The target is a four-helix bundle protein from Sandaracinus amylolyticus, and the sequence used here may be a single domain of it.

Target sequence: MSGNEGVLDVEVVAERAVARLGENAERLRTRSRWLADQVERAAGSLLLNLGEQRHNARGNRRLRLETAAGSASELRSALRFARLYRHLDAAVCEEIDRDLDRVLAMIWRMRRRCGA

The starting design is a 66-residue minibinder: MSKEEKKSFEKMVEKQLKWFKEEVKNGKANKEEVETAIFELKEHVKNGLAKQSDVDVLKRLLKKVQ

Backbone model:
């Protein structure tokens, strides 16, 4: 993460969002095992693909970024479900959603640099 | 709700149905959680985010839960 002290790396923002989800994981699972499973899978996929894209050739990097974007979008949809049915506090959902929105914006810019 | 957001929501409903089908098949689902899912999904139908056929799938699954 060196050299970017004034601008957060996409992985840092994504990790922050996933950490907040983790703080709420038991609350979510108690209320909805289905939604908890979806969140866990999508969060893992998001972080894995963001990490992998750093070490891939340009073509594979774009695919990894596309997959990460899909996972972030799935997390936003799951948070909408959680908020609608009060499985999680609205403020918590909104906080995480803001970070995921930032992640998506960063991924979009990164994808364009890969020739997308 | 945007067209893209509505489409994403519909995909989540499809994933929900698939998840419950597997849990019931594997003997892991309980009646309370299927009943809760039915209640919640009926609200989505009222809001145009799901179809009555989706609710009917869960109702059929409920009959299989022991």
């Amino acid at each position: 993460m060196s050299g970017n002290e004034g601008v957060l790396d996409v992985e840092v923002v994504a990790e922050r969002a996933v950490a907040r989800l983790g703080e709420n994981a038991e609350r979510l699972r108690t209320r909805s095992r289905w939604l908890a499973d979806q969140v866990e899978r999508a969060a893992g996929s998001l972080l894995l693909n963001l990490g992998e894209q750093r070490h891939n050739a340009r073509g594979n990097r774009r695919l990894r970024l596309e997959t990460a974007a899909g996972s972030a979008s799935e997390l936003r949809s799951a948070l909408r479900f959680a908020r609608l049915y009060r499985h999680l506090d609205a403020a918590v959902c909104e906080e995480i959603d803001r970070d995921l929105d930032r992640v998506l914006a960063m991924i979009w810019r990164m994808r364009r640099r890969c020739g997308a | 709700m945007s067209k893209e957001e509505k489409k994403s929501f519909e995909k989540m409903v499809e994933k929900q149905l698939k998840w419950f089908k597997e849990e019931v098949k594997n003997g892991k689902a309980n009646k309370e959680e299927v009943e809760t899912a039915i209640f919640e999904l009926k609200e989505h139908v009222k809001n145009g985010l799901a179809k009555q056929s989706d609710v009917d799938v869960l109702k059929r699954l409920l009959k299989k839960v022991q």

The site spans two helical stretches of the target. One supplies Arg33, Trp34, Leu35, Asp37, Gln38 and Arg41, and the other Ser73, Glu74, Ser77, Ala78, Arg80, Phe81, Leu84 and Tyr85, with His87 in an adjoining loop.

All structures and binding changes described here are computed predictions, not measurements. Each trial mutates the binder and compares the result with the working design, the best found up to that point. Only improvements are carried forward.

## Trial 1: position 19

When Trp19Phe is modeled, the complex is destabilized. In the binder's first helix, Trp19 lies against target Arg33, Trp34 and Asp37 and hydrogen-bonds to Asp37. Phenylalanine is smaller and lacks the indole NH, so both surface and a hydrogen bond may be lost, although the variant yields no reliable binding geometry to confirm this. Trp19 stays.

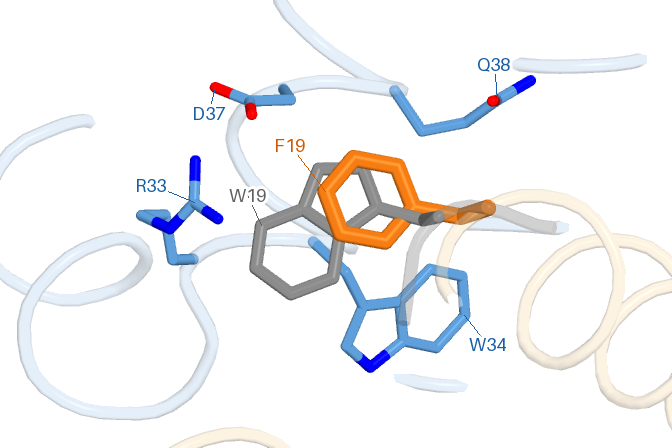
Trp19Phe near target Arg33, Trp34, Asp37 and Gln38, with the old side chain in gray, the new one in orange and target residues in blue. Each close-up shows one of several predicted models, with close polar atoms joined by dashes; only those that persist from model to model count as bonds in the text.

## Trial 2: positions 15 and 40

Lys15Tyr with Glu40Gln is predicted to be strongly affinity-enhancing. In the first helix, Lys15 forms a salt bridge with target Glu74 but sits near the like charge of Arg41, whereas tyrosine rests against target Trp34 and Gln38. In the second helix, Gln40 keeps the glutamate's packing and backbone hydrogen bond with target Tyr85, gives up a hydrogen bond to His87 and adds contact with Phe81. Removing charges beside aromatic surfaces may help, but this trial cannot divide the credit. Both mutations enter the working design.

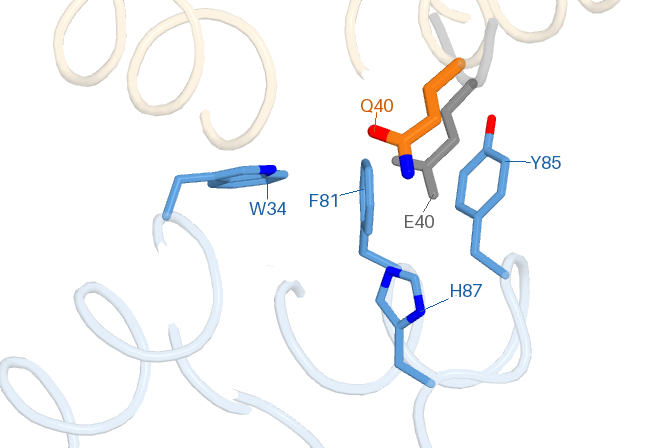
Glu40Gln with target Trp34, Phe81, Tyr85 and His87.

## Trial 3: position 40

The reversion Gln40Glu probably brings a loss in predicted affinity. Glutamate retains the contacts with target Phe81 and Tyr85 and recovers the hydrogen bond to His87, so the cost of partly burying a carboxylate against aromatic rings may outweigh that bond. The comparison shows that glutamine contributes in its own right, and it is retained.

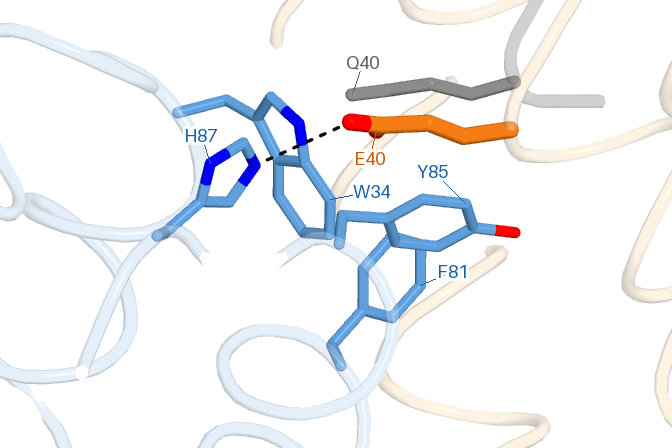
Gln40Glu with target Trp34, Phe81, Tyr85 and His87.

## Trial 4: position 16

The Gln16Phe variant is predicted to be sharply affinity-lowering. Gln16, in the first helix, leans on target Trp34, but with phenylalanine there the complex cannot be modeled with confidence. A rigid ring may be too bulky for the space beside the tryptophan. The mutation is discarded.

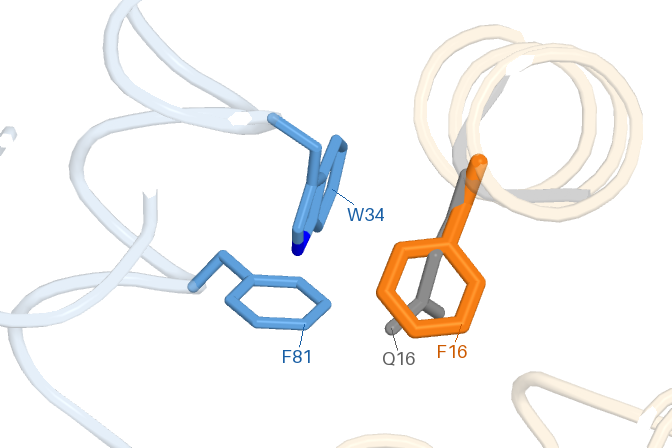
Gln16Phe with target Trp34 and Phe81.

## Trial 5: position 16

Computed against the working design, Gln16Met is positive for binding. Methionine covers target Trp34 as glutamine does, but is nonpolar and, unlike phenylalanine, flexible, which plausibly lets it fit the indole. Elsewhere, binder Ser8 gains contact with target Ser73 and binder Tyr15 with Asp37, while binder His44 loses Phe81. Met16 is carried forward.

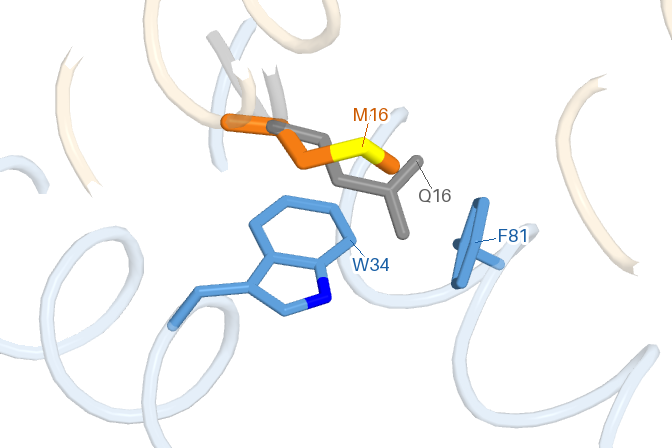
Gln16Met with target Trp34 and Phe81.

## Trial 6: position 12

Met12Arg is expected to bind far worse. From the first helix, Met12 reaches between the two target stretches to touch Trp34, Gln38, Ser77, Ala78 and Phe81. The arginine variant has no dependable placement on the target, presumably because this largely nonpolar pocket cannot accommodate a long, charged side chain. Met12 remains.

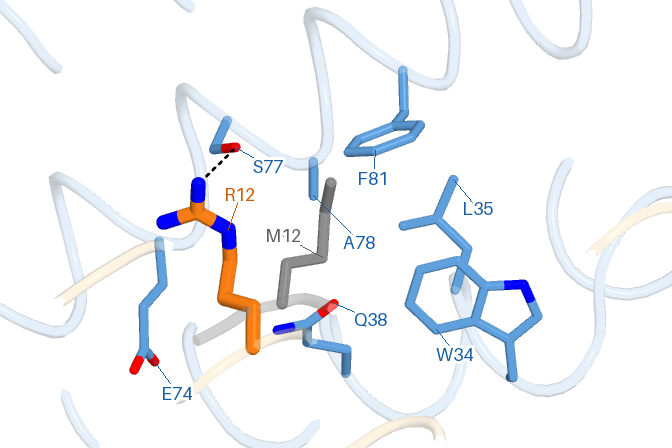
Met12Arg among target Trp34, Leu35, Gln38, Glu74, Ser77, Ala78 and Phe81.

## Trial 7: position 9

Modeling Phe9Leu gives a less stable complex. Phe9, also in the first helix, meets the ring of target Phe81, whereas leucine only grazes Ser77. Binder His44 regains contact with Phe81, but binder Glu5 loses target Arg80 and binder Tyr15 loses Asp37. Hydrophobicity alone seems insufficient without the reach of the ring, and Phe9 is kept.

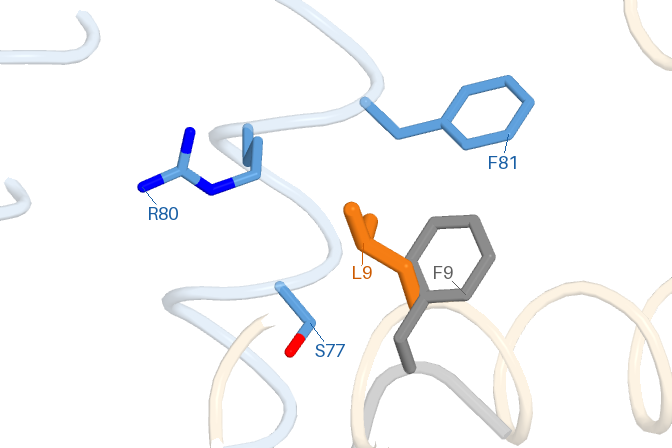
Phe9Leu with target Ser77, Arg80 and Phe81.

## Trial 8: position 33

The prediction for Glu33Gln is strongly affinity-reducing. Binder Glu33, in the second helix, forms a salt bridge with target Arg33, and the glutamine variant gives no trustworthy model of the complex. Since the two side chains are nearly the same size, the missing negative charge is the likely cause. The glutamate stays.

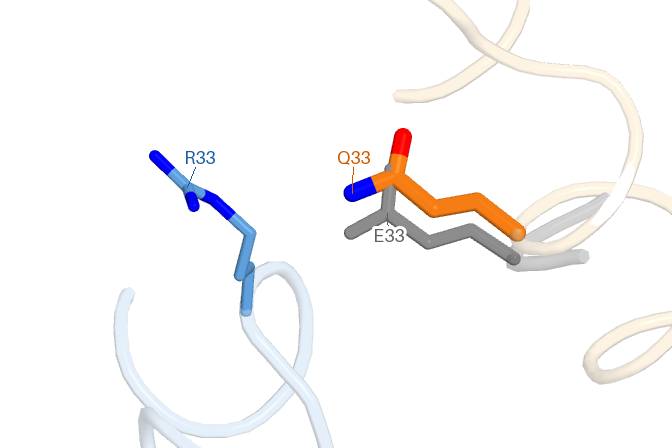
Binder Glu33Gln with target Arg33.

## Trial 9: position 44

His44Gln probably gives a gain in predicted affinity. Both side chains hydrogen-bond from the second helix to target Tyr85, so the direct contact does not explain the difference. The benefit may be indirect: binder Glu43 gains a hydrogen bond to Tyr85, and binder Phe9 gains a backbone hydrogen bond with target Ser77 and contact with Arg80, which binder Glu5 loses. Gln44 joins the working design.

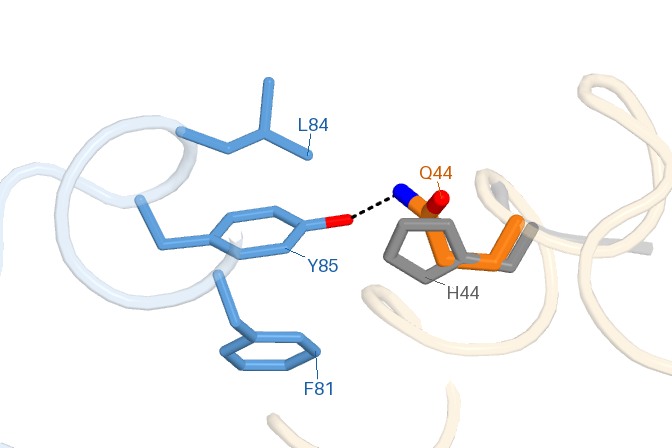
His44Gln with target Phe81, Leu84 and Tyr85.

## Trial 10: positions 15 and 43

The variant combining Tyr15Asn and Glu43Phe is predicted to be affinity-lowering. Tyr15 spreads across target Trp34, Asp37, Gln38 and Arg41, while the short asparagine merely brushes Gln38 and Glu74. In the second helix, Phe43 trades the hydrogen bond to target Tyr85 for packing on Leu84. Either change could be responsible, and neither is kept.

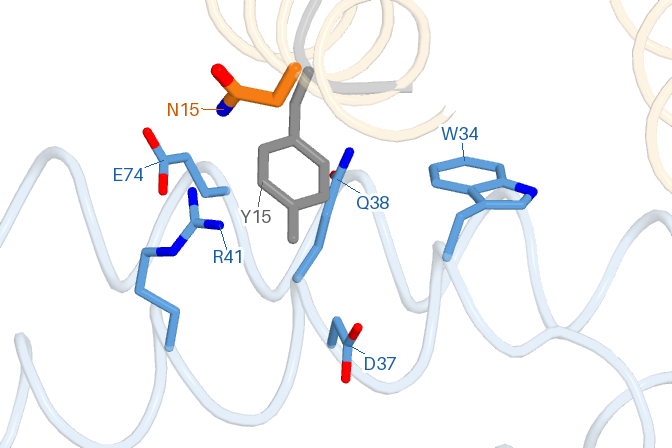
Tyr15Asn with target Trp34, Asp37, Gln38, Arg41 and Glu74.

## Trial 11: position 13

Relative to the working design, Val13Ile leaves computed binding essentially flat. Neither side chain makes a persistent contact with the target from this first-helix position, so an extra methylene presumably has little to act on. The working design is unchanged.

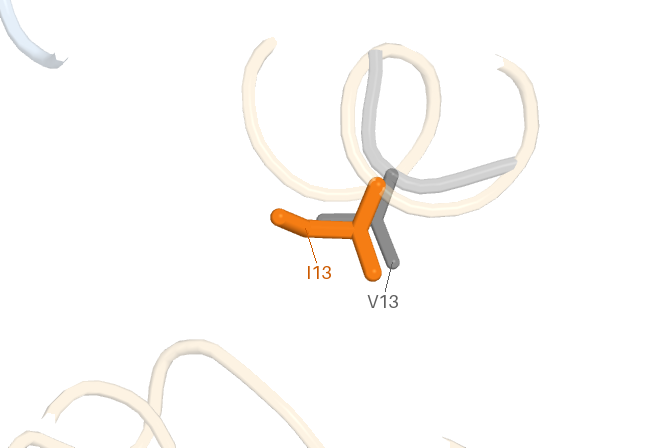
Val13Ile, with no target residue close enough to be drawn.

## Trial 12: position 23

Glu23Gln is expected to make little difference to binding. The salt bridge from the first helix to target Arg33 becomes a hydrogen bond, and binder Lys28, in a loop, gains a backbone hydrogen bond with the same arginine. A neutral partner may suffice here because binder Glu33 still supplies a countercharge. With no gain, Glu23 remains.

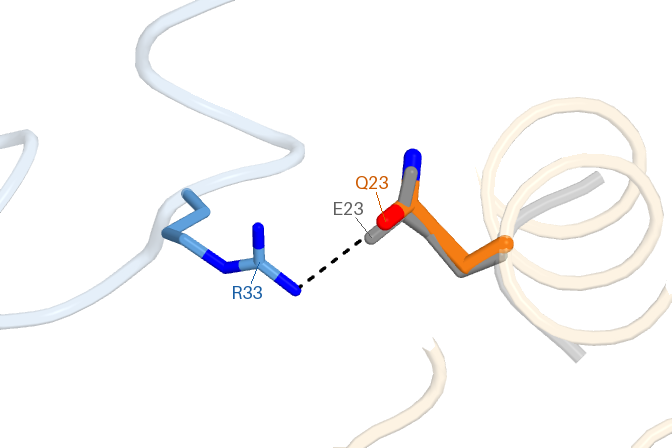
Glu23Gln with target Arg33.

## Trial 13: positions 8, 15 and 33

When Ser8Gln, Tyr15Lys and Glu33Asp are modeled together, the complex is largely unaffected. In the first helix, Gln8 still touches target Ser73 but loses the serine's hydrogen bonds to Ser77 and to the backbone of Ser73 and Glu74. Lys15 exchanges the tyrosine's broad packing for a salt bridge with target Glu74, again close to Arg41. Binder Asp33 preserves the salt bridge with target Arg33, consistent with charge mattering more than length there. Gains and losses may cancel, so no single mutation can be called neutral. None is adopted.

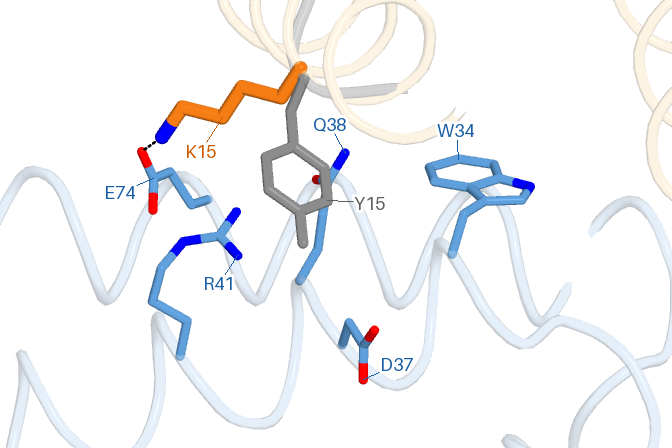
Tyr15Lys with target Trp34, Asp37, Gln38, Arg41 and Glu74.

## Trial 14: position 40

Gln40Phe is predicted to be markedly affinity-reducing. Phenylalanine makes the same kinds of contact with target Phe81 and Tyr85 as glutamine, and binder Phe39 now reaches Tyr85 as well. However, binder Phe9 loses target Arg80 and Phe81, and binder Glu43 loses its hydrogen bond to Tyr85. The larger ring appears to disturb the surrounding interface, and Gln40 stays.

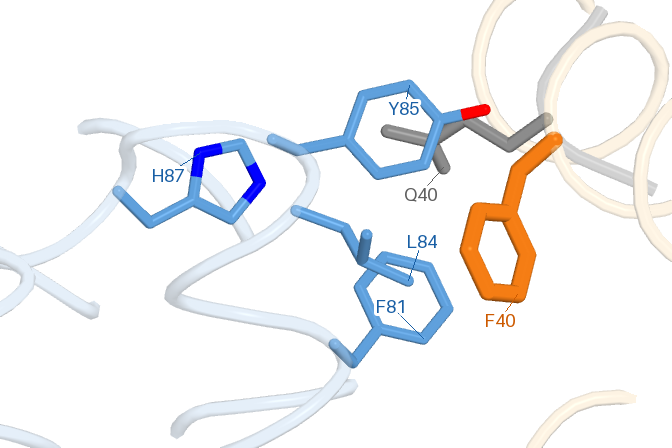
Gln40Phe with target Phe81, Leu84, Tyr85 and His87.

## Trial 15: position 15

Tyr15Pro probably costs predicted affinity. The tyrosine's coverage of target Trp34, Asp37, Gln38 and Arg41 shrinks to a glancing contact with Gln38. Proline also lacks the backbone NH that a helix relies on, so lost packing and helical strain may both contribute. Tyr15 is retained.

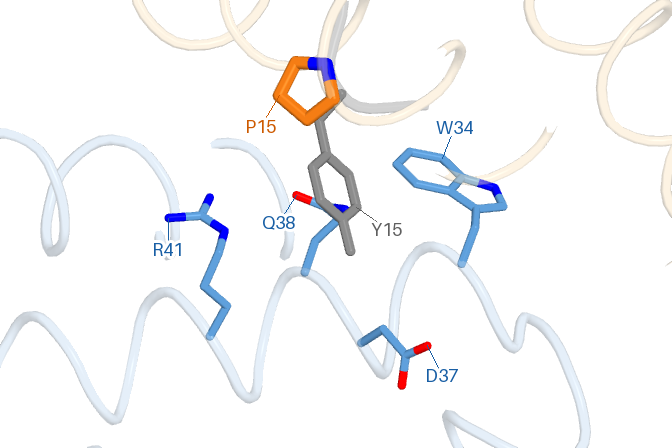
Tyr15Pro with target Trp34, Asp37, Gln38 and Arg41.

## Trial 16: positions 12, 13 and 17

The combination of Met12Leu, Val13Ile and Leu17Val, all in the first helix, is predicted to be affinity-enhancing. Leu12 keeps the methionine's contacts with target Trp34, Gln38, Ser77, Ala78 and Phe81 and adds Leu35. Ile13 just reaches target Phe81, while position 17 has no lasting target contact before or after. Better filling of the pocket by branched leucine is a plausible explanation, particularly as Val13Ile alone changes little, but Met12Leu is never tested separately. All three are carried forward.

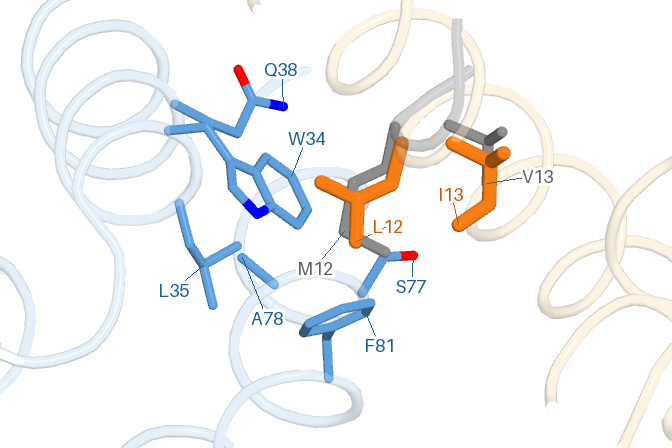
Met12Leu and Val13Ile with target Trp34, Leu35, Gln38, Ser77, Ala78 and Phe81.

## The resulting design

The best design overall carries Met12Leu, Val13Ile, Lys15Tyr, Gln16Met, Leu17Val, Glu40Gln and His44Gln. Its interface is modeled with confidence, and it is predicted to bind far better than the starting design.

Final sequence: MSKEEKKSFEKLIEYMVKWFKEEVKNGKANKEEVETAIFQLKEQVKNGLAKQSDVDVLKRLLKKVQ

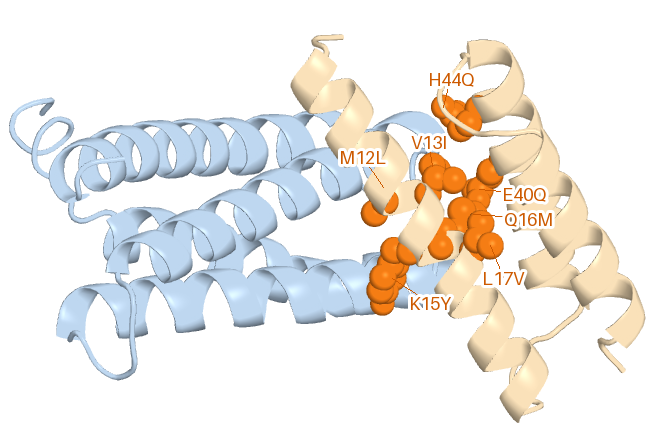
The whole final complex, with the target in pale blue, the binder in pale orange and the side chains that differ from the start as orange spheres.

The predictions favor a binder whose first helix covers target Trp34 and Phe81 with well-fitted nonpolar groups: an aromatic ring at position 9, leucine or methionine at 12, flexible methionine at 16 and tryptophan at 19, which also hydrogen-bonds to target Asp37. Tyrosine suits position 15, although lysine is tolerated alongside other mutations.

Around this core, the predictions favor an acidic side chain at binder position 33 to pair with target Arg33, while position 23 accepts glutamate or glutamine. Target Tyr85 is best served by neutral glutamines at binder positions 40 and 44, supported by a hydrogen bond from Glu43. The changes to avoid are arginine in the pocket at 12, phenylalanine at 16 or 40, a return to glutamate at 40, smaller side chains at 9 or 19, proline at 15 and loss of the negative charge at 33.